Engineer: The target is a transposase zinc-ribbon domain protein from Methanobrevibacter, possibly just one domain of it: MPRNNNESINLNLPNEEHSIELFRKIRWSEGVYCPKCHSFHVEKRGPQGRIHRYQCKDCNTNFSDFTNTIFQNSQTPIGTMFYILFNLKNKKTSQLAKETGLTRQTIYRVKKLFKEKTQTEQKIKN

The starting binder is a nanobody, numbered sequentially along its chain: DVQLQESGGGLVQAGGSLRLSCAASGSIDDFLTLGWWRQAPGKEREFVARISVFQPPDLADSVKGRFTISIDSAENTLALQMNRLKPEDTAVYYCFAVGRSSYWGQGTQVTVSS

Predicted starting complex, target first:
């Protein structure tokens, strides 16, 4: 299983800058909102590299494009995570590990994160 | 071109329940973010609930504990379970989906009588 052949590791991975821009468009499709209090009264702060930063004017929370998302503390590039996401149904964990250069354990963890985020567990208040 | 269609709206007494569904013309599992927004007469559109592959489910404070958002992959629908309804919940409810583009449904009327 040739994970270590860099010429054969065909990383058709999305450009990282484009992936960040795409994520920003997806996340803020209805406008930038505070992840803590859900207010749309938000002031844009100067960027930190390619990542935009904001402050909520109602609760003073500082946040970025990634705050309260699976990307906030991720060491995996966003483009790589999108590649995994778009190929969840079409490719096995071993194939994704080979193509991304990540361990199978990492691929499994990322796949599990994506599946868990699409489900809700709510207590019924009565 | 994706089409979204809401159903399940209607008239209900305060304290009652309704379940809204949103059917997509494509596979609902291909969307990255799905949600519900509502608009009462004379008011701006208001966020209700969001489910996303990137973050935990998010609900507006006004509906938290009463509403539940879920995806039913087998039925290919997004659902909003609305319990303990109040007259303030009266609005047109819109389904919203984000993938390559943003898509909106036509809306379904929910009317809660006192």
């Amino acid at each position: 299983m040739p994970r270590n052949n860099n010429e054969s590791i065909n990383l058709n991975l999305p450009n990282e800058e484009h992936s960040i821009e795409l994520f920003r468009k997806i996340r803020w499709s209805e406008g930038v909102y505070c992840p803590k209090c859900h207010s749309f009264h938000v002031e844009k702060r100067g960027p930190q590299g390619r990542i935009h930063r904001y402050q909520c004017k109602d609760c003073n929370t500082n946040f970025s494009d990634f705050t309260n998302t699976i990307f906030q503390n991720s060491q995996t590039p966003i483009g790589t995570m999108f590649y995994i996401l778009f190929n969840l149904k079409n490719k096995k964990t071993s194939q994704l590990a080979k193509e991304t250069g990540l361990t199978r354990q990492t691929i499994y963890r990322v796949k599990k994160l994506f599946k868990e985020k699409t489900q809700t567990e709510q207590k019924i208040k009565n | 071109d994706v089409q979204l269609q809401e159903s399940g709206g209607g008239l209900v007494q305060a304290g009652g329940s309704l379940r809204l569904s949103c059917a997509a013309s494509g596979s609902i599992d291909d969307f990255l973010t799905l949600g519900w927004w509502r608009q009462a007469p004379g008011k701006e559109r208001e966020f209700v609930a969001r489910i996303s592959v990137f973050q935990p489910p998010d609900l507006a404070d006004s509906v938290k504990g009463r509403f539940t958002i879920s995806i039913d992959s087998a039925e290919n629908t997004l659902a909003l379970q609305m319990n303990r309804l109040k007259p303030e919940d009266t609005a047109v409810y819109y389904c919203f989906a984000v993938g390559r583009s943003s898509y909106w449904g036509q809306g379904t009327q929910v009317t809660v009588s006192s």

Analyst: All structures and binding effects here are predictions rather than measurements, and they may be mistaken.

Engineer: The first mutant has Val53Thr and Gln55Glu in CDR2. Val53 rests on the target's Phe114 and Thr118, while Gln55 hydrogen-bonds to its Tyr33 and lies against its Thr69. What happens?

Analyst: It ranks higher and becomes the reference, carrying both changes forward. Thr53 sits on the target's Leu85 and Phe114. Glu55 keeps the glutamine's contacts and adds a salt bridge to the target's Arg27, while the binder's Asp30 gains one to Lys89. The charge pairing plausibly helps, though neither change is seen alone.

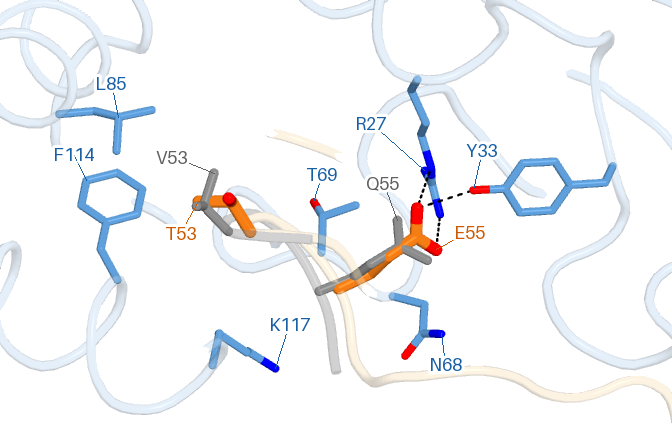
Gln55Glu and Val53Thr near the target's Arg27, Tyr33, Leu85 and Phe114, with old side chains gray, new ones orange and target residues blue. Throughout, dashed lines are the polar contacts of just the one model drawn; a bond that most other predictions lack is treated as absent in the text.

Engineer: What about Thr33Ser in CDR1 and Ser101Asn in CDR3? Neither original residue touches the target consistently.

Analyst: The predicted effect is negative. The replacements make no lasting contact either, so the contacts don't explain it.

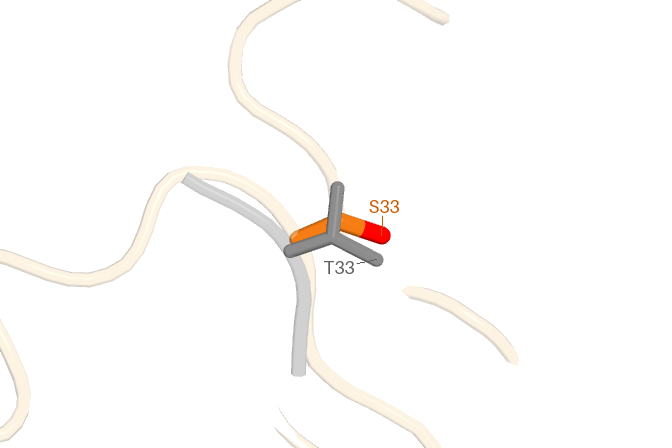
Thr33Ser, with no target residue close enough to draw.

Engineer: Take Thr53Arg, Phe54Leu, Pro57His and Gly99Pro. Thr53 touches the target's Leu85 and Phe114. Phe54 nestles among its Phe23, Phe71, Phe82 and Leu85, with a backbone hydrogen bond to Ile70. Pro57 and Gly99 only graze its Glu121 and Ile26.

Analyst: This is a far poorer predicted binder, with no reliable placement on the target. Putting a long, charged arginine and a smaller leucine on that hydrophobic patch may be costly, but the other changes could contribute.

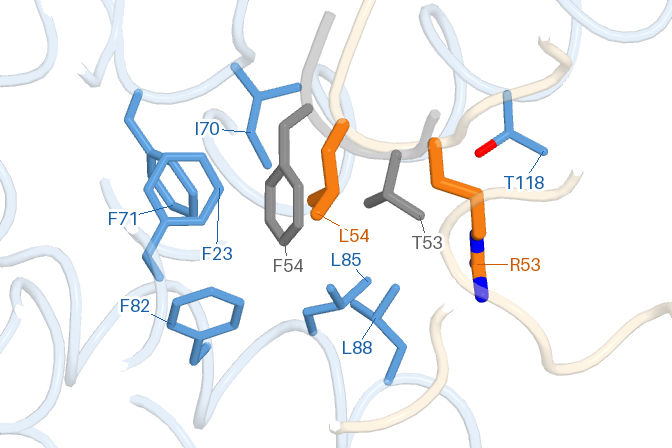
Phe54Leu and Thr53Arg near the target's Phe23, Phe71, Phe82 and Leu85.

Engineer: And Thr53Ser with Phe54Leu, on that same patch?

Analyst: It ranks far lower. Ser53 keeps the target's Phe114 but loses Leu85. Leu54 holds the backbone bond and touches the target's Phe23, Ile70 and Phe71, yet no longer reaches Phe82 or Leu85. The smaller side chains probably underfill the patch, despite a salt bridge gained between the binder's Asp29 and the target's Lys89.

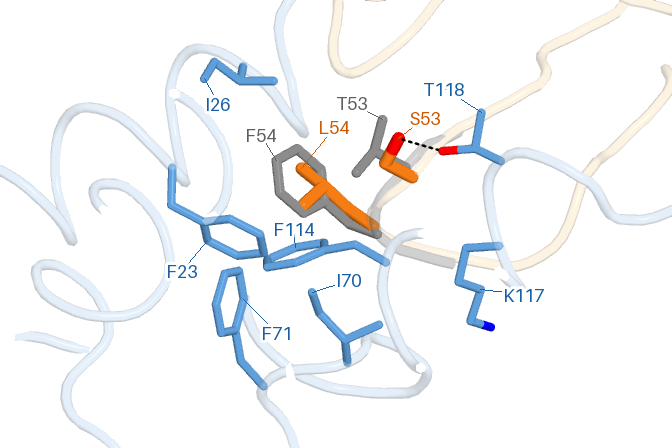
Phe54Leu and Thr53Ser near the target's Phe23, Ile70, Phe71 and Phe114.

Engineer: Next come Asp30Tyr, Leu32Tyr, Glu55Asp and Val98His. Asp30 and Glu55 pair with the target's Lys89 and Arg27. Leu32 leans on its Ile26, and Val98 on Ile26 and Ser29.

Analyst: By the model, this mutant is much less likely to bind, and its position is uncertain. Aspartate may be too short to replace glutamate, or the new rings may crowd the target's Ile26.

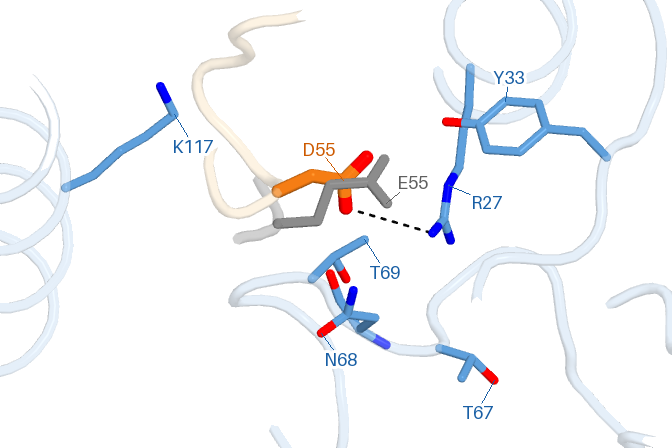
Glu55Asp near the target's Arg27, Tyr33 and Thr69.

Engineer: How do Ile51Ala, Glu55Lys, Val98Ile and Ser102Arg fare? Ile51 and Ser102 merely brush the target's Glu121 and Ser29. Glu55 engages its Arg27, Tyr33 and Thr69, and Val98 its Ile26 and Ser29.

Analyst: The set is computed to be strongly unfavorable. Lys55 retains only the target's Thr69 and Ile98 only Ser29, while Ala51 has no steady partner. Arg102 bonds to the backbone of the target's Ser29, but the binder's Phe54 slips off Phe82 and Leu85, and Asp30 loses its salt bridge. A positive charge beside the target's Arg27 is one likely cause.

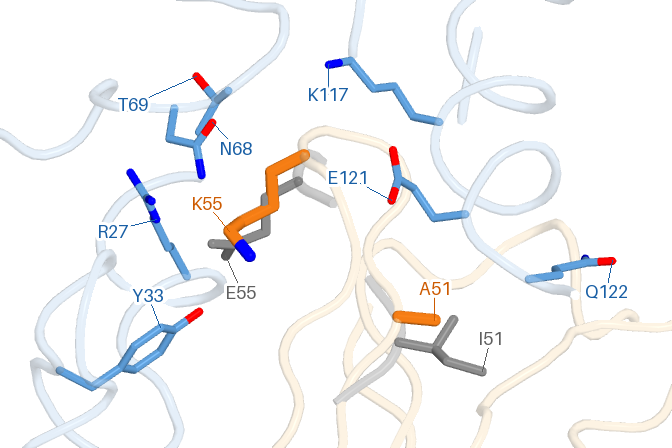
Glu55Lys and Ile51Ala near the target's Arg27, Tyr33, Thr69 and Glu121.

Engineer: Consider Phe54Trp, Glu55Gln, Pro57Thr and Arg100Phe. Phe54 occupies the aromatic patch and Glu55 pairs with the target's Arg27. Pro57 scarcely meets the target, and Arg100 has no regular contact.

Analyst: The predicted effect is strongly negative, and no dependable complex emerges. Glutamine gives up the charge, but the starting design docks with it, so I suspect something more, perhaps tryptophan's bulk.

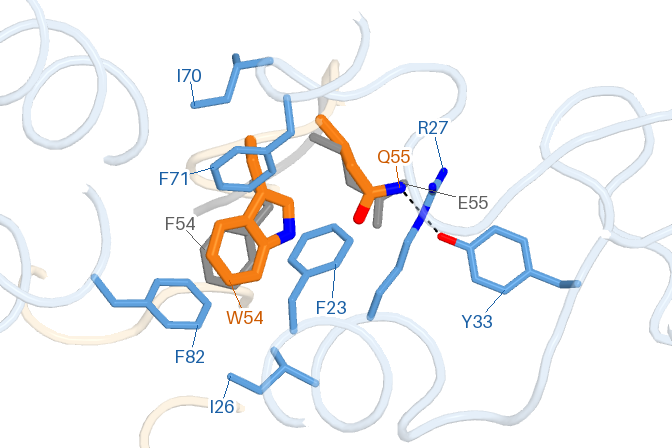
Phe54Trp and Glu55Gln near the target's Phe23, Arg27, Tyr33 and Phe71.

Engineer: What of Ser52Lys with Val98Phe? Ser52 just reaches the target's Lys117, and Val98 lies on its Ile26 and Ser29.

Analyst: That ranks much lower, without a trustworthy pose. Lysine might be repelled by the target's Lys117, or the rigid ring might fit poorly at 98.

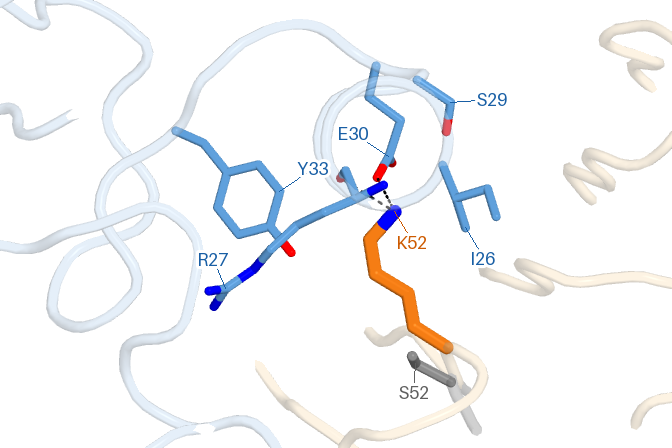
Ser52Lys near the target's Ile26, Arg27, Glu30 and Tyr33.

Engineer: Now Leu32Asp and Gly99Val. Leu32 packs against the target's Ile26, which Gly99 touches lightly.

Analyst: It is a much poorer predicted binder, and the model cannot place it reliably. A carboxylate against a hydrophobic surface is probably costly, and valine may also restrict the CDR3 backbone.

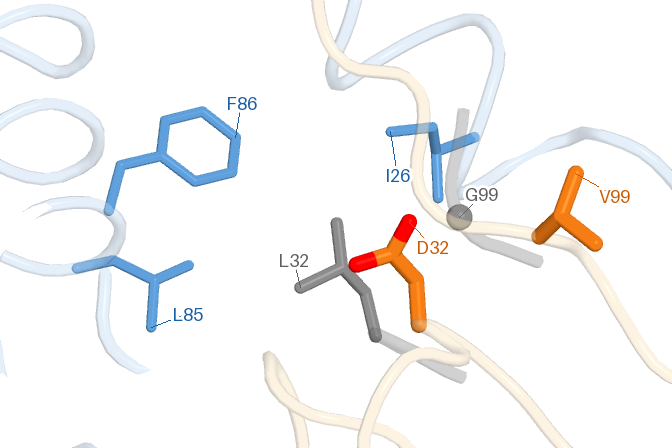
Leu32Asp and Gly99Val near the target's Ile26, Leu85 and Phe86.

Engineer: Suppose Ser52Asn accompanies Phe54Leu, altering the light contact with the target's Lys117 and the ring in the aromatic patch.

Analyst: The pair is computed to be highly unfavorable, with no settled binding mode. Every mutant so far with Leu54 drops sharply, which suggests the ring matters, although leucine never comes alone.

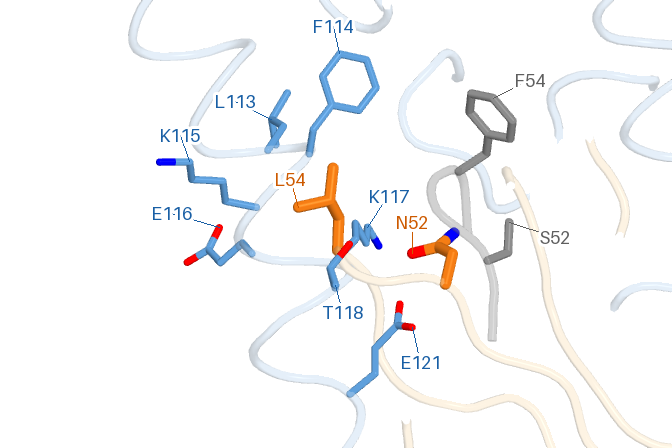
Phe54Leu and Ser52Asn laid onto the reference pose, near the target's Phe114, Lys117 and Thr118.

Engineer: Another combines Leu32Asp, Ser52Ile, Glu55Thr and Val98Arg. Leu32 and Val98 share the target's Ile26, Ser52 skims its Lys117, and Glu55 bonds to its Arg27 and Tyr33.

Analyst: The model finds it far less likely to bind and gives no convincing pose. Losing both a hydrophobic contact and a salt bridge could account for that, so it says little about Ile52 or Arg98.

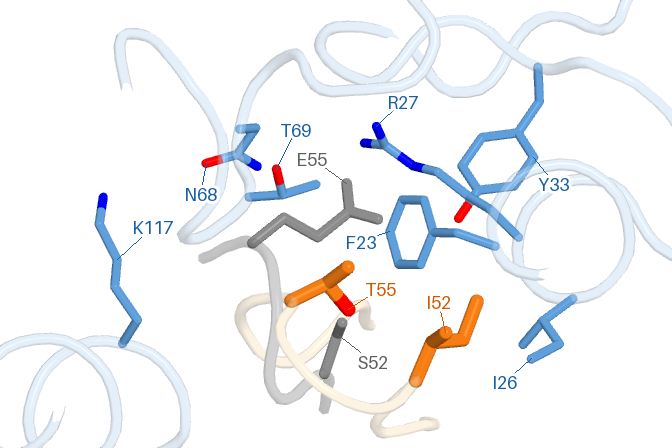
Glu55Thr and Ser52Ile near the target's Arg27, Tyr33 and Lys117.

Engineer: How about Arg50Lys, Ser52Thr, Phe54Tyr and Asp58Tyr, all in CDR2? Arg50 rests on the target's Tyr33 and Asp58 hydrogen-bonds to its His38. Ser52 is beside its Lys117, and Phe54 in the patch.

Analyst: It ranks lower. The pose shifts, with Lys50 bonding to the target's Glu30, Tyr33 and Arg27 backbone, and Tyr58 lying against Tyr33 and His38. Thr52 has no steady contact, Tyr54 misses the target's Phe82 and Leu85, and the binder's Asp30 loses its salt bridge. The new polar contacts apparently don't repay those losses.

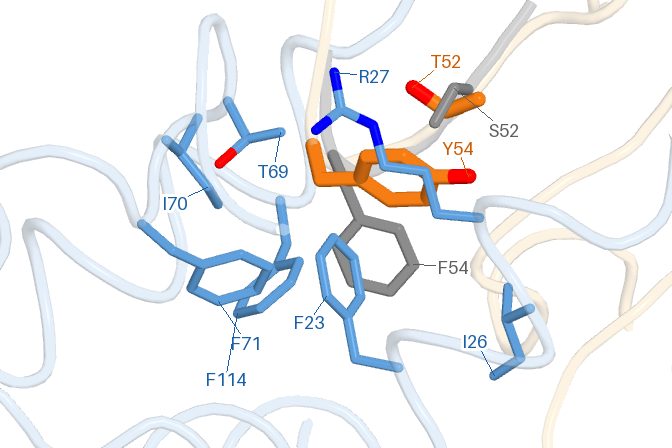
Phe54Tyr and Ser52Thr near the target's Phe23, Arg27, Ile70 and Phe71.

Engineer: And Pro57Thr with Asp58Lys? Pro57 grazes the target's Glu121, while Asp58 bonds to its His38.

Analyst: The predicted effect is large and negative, leaving the pose unresolved. Lysine cannot accept a hydrogen bond as aspartate does, which may matter at that histidine.

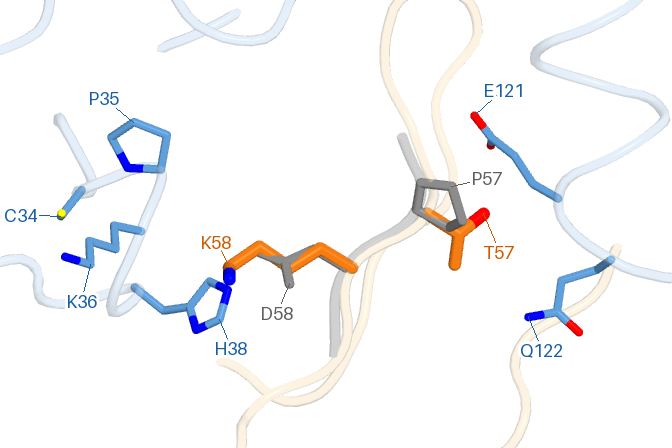
Asp58Lys and Pro57Thr laid onto the reference pose, near the target's Lys36, His38 and Glu121.

Engineer: Then there is Arg50Val with Ser102Tyr. Arg50 lies along the target's Tyr33, and Ser102 hardly touches its Ser29.

Analyst: This ranks far below the reference and lacks a credible docking position. Valine is probably too short to cover that tyrosine, though crowding at 102 is also possible.

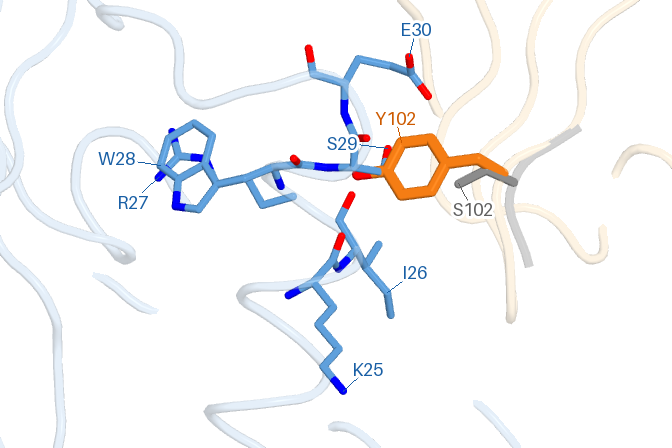
Ser102Tyr laid onto the reference pose, near the target's Ile26, Ser29 and Glu30.

Engineer: What do Ser52Gly and Val98Glu do? The serine borders the target's Lys117, and the valine its Ile26 and Ser29.

Analyst: They make a far poorer predicted binder, with no firm placement. Glutamate would bring negative charge near the target's Glu30, and glycine could loosen CDR2.

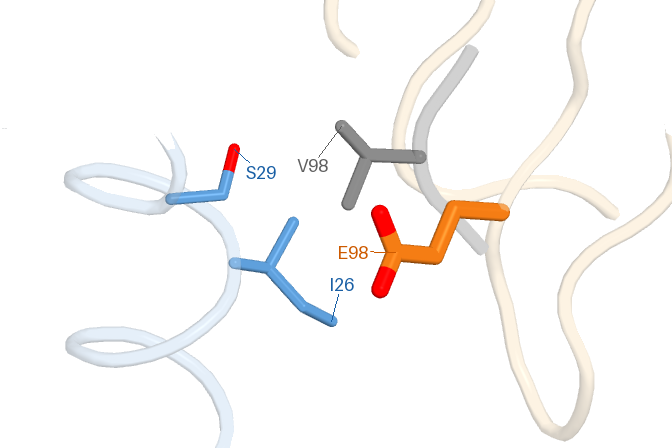
Val98Glu near the target's Ile26 and Ser29.

Engineer: Take Arg50Tyr, Pro57Gln, Phe96Arg and Gly99Val. Arg50 and Phe96 press on the target's Tyr33 and Glu30, while Pro57 and Gly99 make only glancing contacts.

Analyst: These are computed to be very unfavorable. In a shifted pose, Tyr50 meets the target's Tyr33 and His38, and Arg96 touches Glu30 and bonds to Ser29. Gln57 and Val99 find no steady partner, and the binder's Val98 leaves the target's Ser29. The contacts don't clearly explain so large a drop.

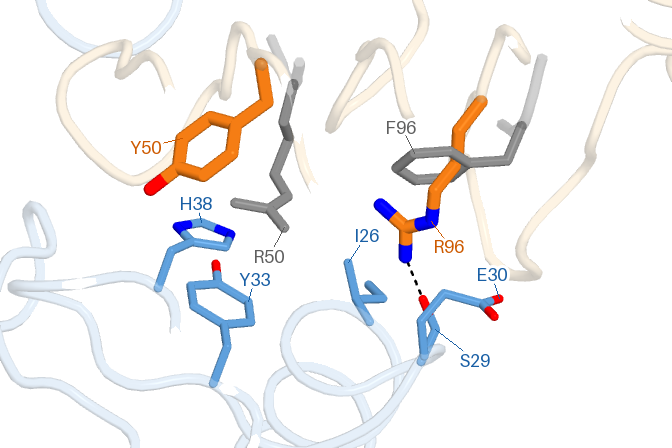
Arg50Tyr and Phe96Arg near the target's Ser29, Glu30, Tyr33 and His38.

Engineer: Next are Asp30Ser, Leu34Met, Pro57Thr and Val98Lys. Asp30 pairs with the target's Lys89, Leu34 has no steady contact, Pro57 brushes its Glu121, and Val98 sits on its Ile26 and Ser29.

Analyst: This is a better predicted binder and becomes the reference, with all four changes kept. Lys98 still packs against the target's Ile26, while forming a salt bridge with Glu30 and hydrogen bonds to the backbone of Ile26 and Arg27. Ser30 and Thr57 touch the target only faintly, and Met34 has no regular contact.

The pose shifts too: the binder's Leu32 gains the target's Phe82, Asp29 packs against Lys89, and Phe54 trades Phe71 and Phe82 for Arg27. Lysine's flexible stem and charged tip may suit this spot particularly well, but its share isn't isolated, and the mutant containing Arg98 ranks far lower. Thr57 also appears in two low-ranking mutants, so their other changes look more suspect.

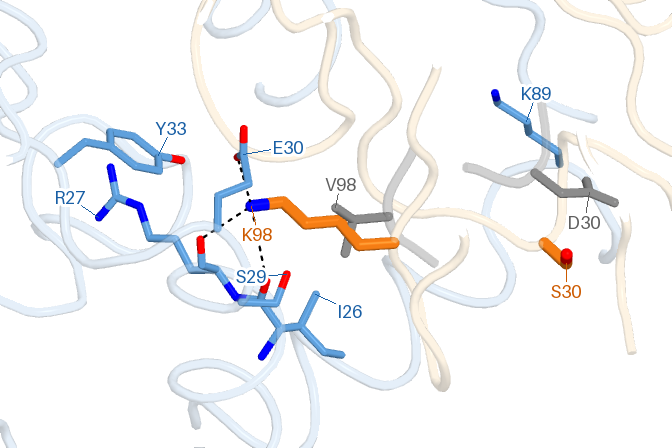
Val98Lys and Asp30Ser near the target's Ile26, Arg27, Glu30 and Lys89.

Engineer: From there, what about Glu55Met and Pro56Ile? Glu55 bonds to the target's Arg27 and Tyr33, and Pro56 fits against its Asn68 and Lys117.

Analyst: By the model, binding is much less likely, and no clear pose remains. Methionine cannot make the salt bridge, and losing proline may relax the loop's shape.

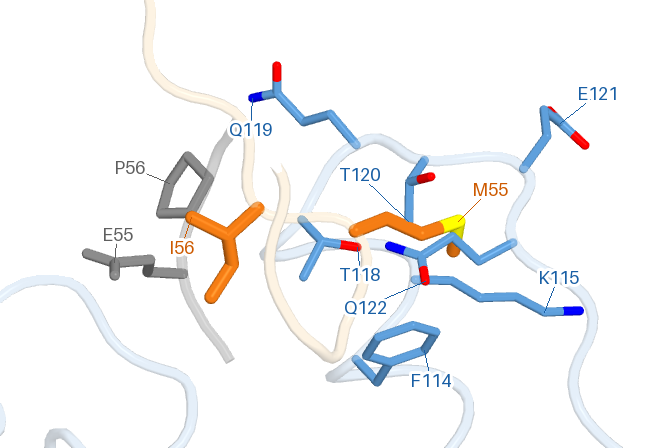
Glu55Met and Pro56Ile laid onto the reference pose, near the target's Phe114, Thr118 and Gln122.

Engineer: And Ser52Thr with Pro56Asp? Ser52 now has a backbone hydrogen bond with the target's Gln122, and Pro56 touches its Asn68 and Lys117.

Analyst: The mutant ranks much lower and cannot be placed with confidence. Either a branched residue at 52 or the missing proline might distort the turn that presents the binder's Phe54.

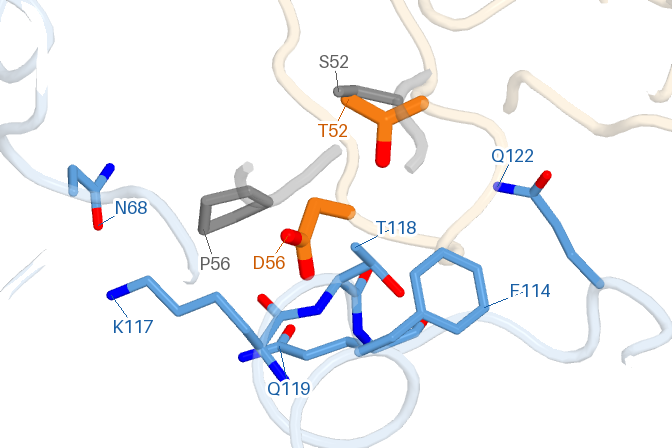
Pro56Asp and Ser52Thr laid onto the reference pose, near the target's Asn68, Lys117 and Gln122.

Engineer: Which design comes out best overall?

Analyst: The one carrying Asp30Ser, Leu34Met, Val53Thr, Gln55Glu, Pro57Thr and Val98Lys. It ranks far higher than the start, with moderate confidence in its predicted interface. Its sequence is: DVQLQESGGGLVQAGGSLRLSCAASGSIDSFLTMGWWRQAPGKEREFVARISTFEPTDLADSVKGRFTISIDSAENTLALQMNRLKPEDTAVYYCFAKGRSSYWGQGTQVTVSS

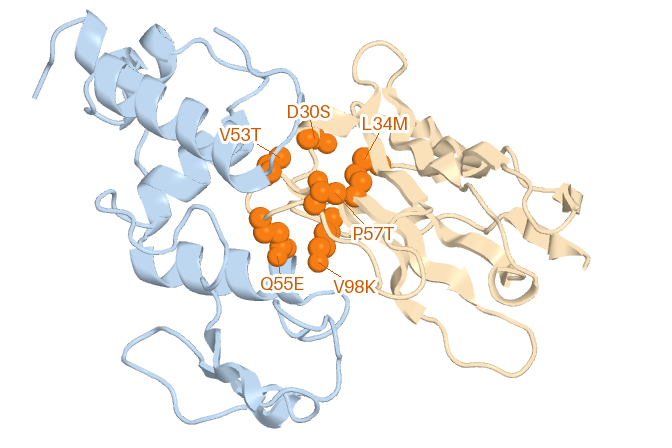
The whole final complex, with the target pale blue, the binder pale orange and side chains that differ from the start as orange spheres.

Engineer: So what does this target want from a binder?

Analyst: The predictions favor hydrophobic packing flanked by matched charges. The binder's Phe54 lies against the target's Phe23, Ile70 and Leu85, with Thr53 on Leu85 and Phe114, and Leu32 covering Ile26, Phe82, Leu85 and Phe86. Around these, they favor glutamate at 55 for the target's Arg27 and Tyr33, lysine at 98 and arginine at 50 for its Glu30, and aspartates at 58 and 29 for its His38 and Lys89. The framework's Trp37 and Phe47 add packing on the target's Phe40.

They also favor keeping the binder's Ser52, Pro56 and Gly99, possibly for loop shape. They disfavor mutants that replace Phe54, remove or reverse the charge at 55, put an acid at 32 or 98, or put lysine at 58. Since the changes always come in groups, each single-position preference remains an inference.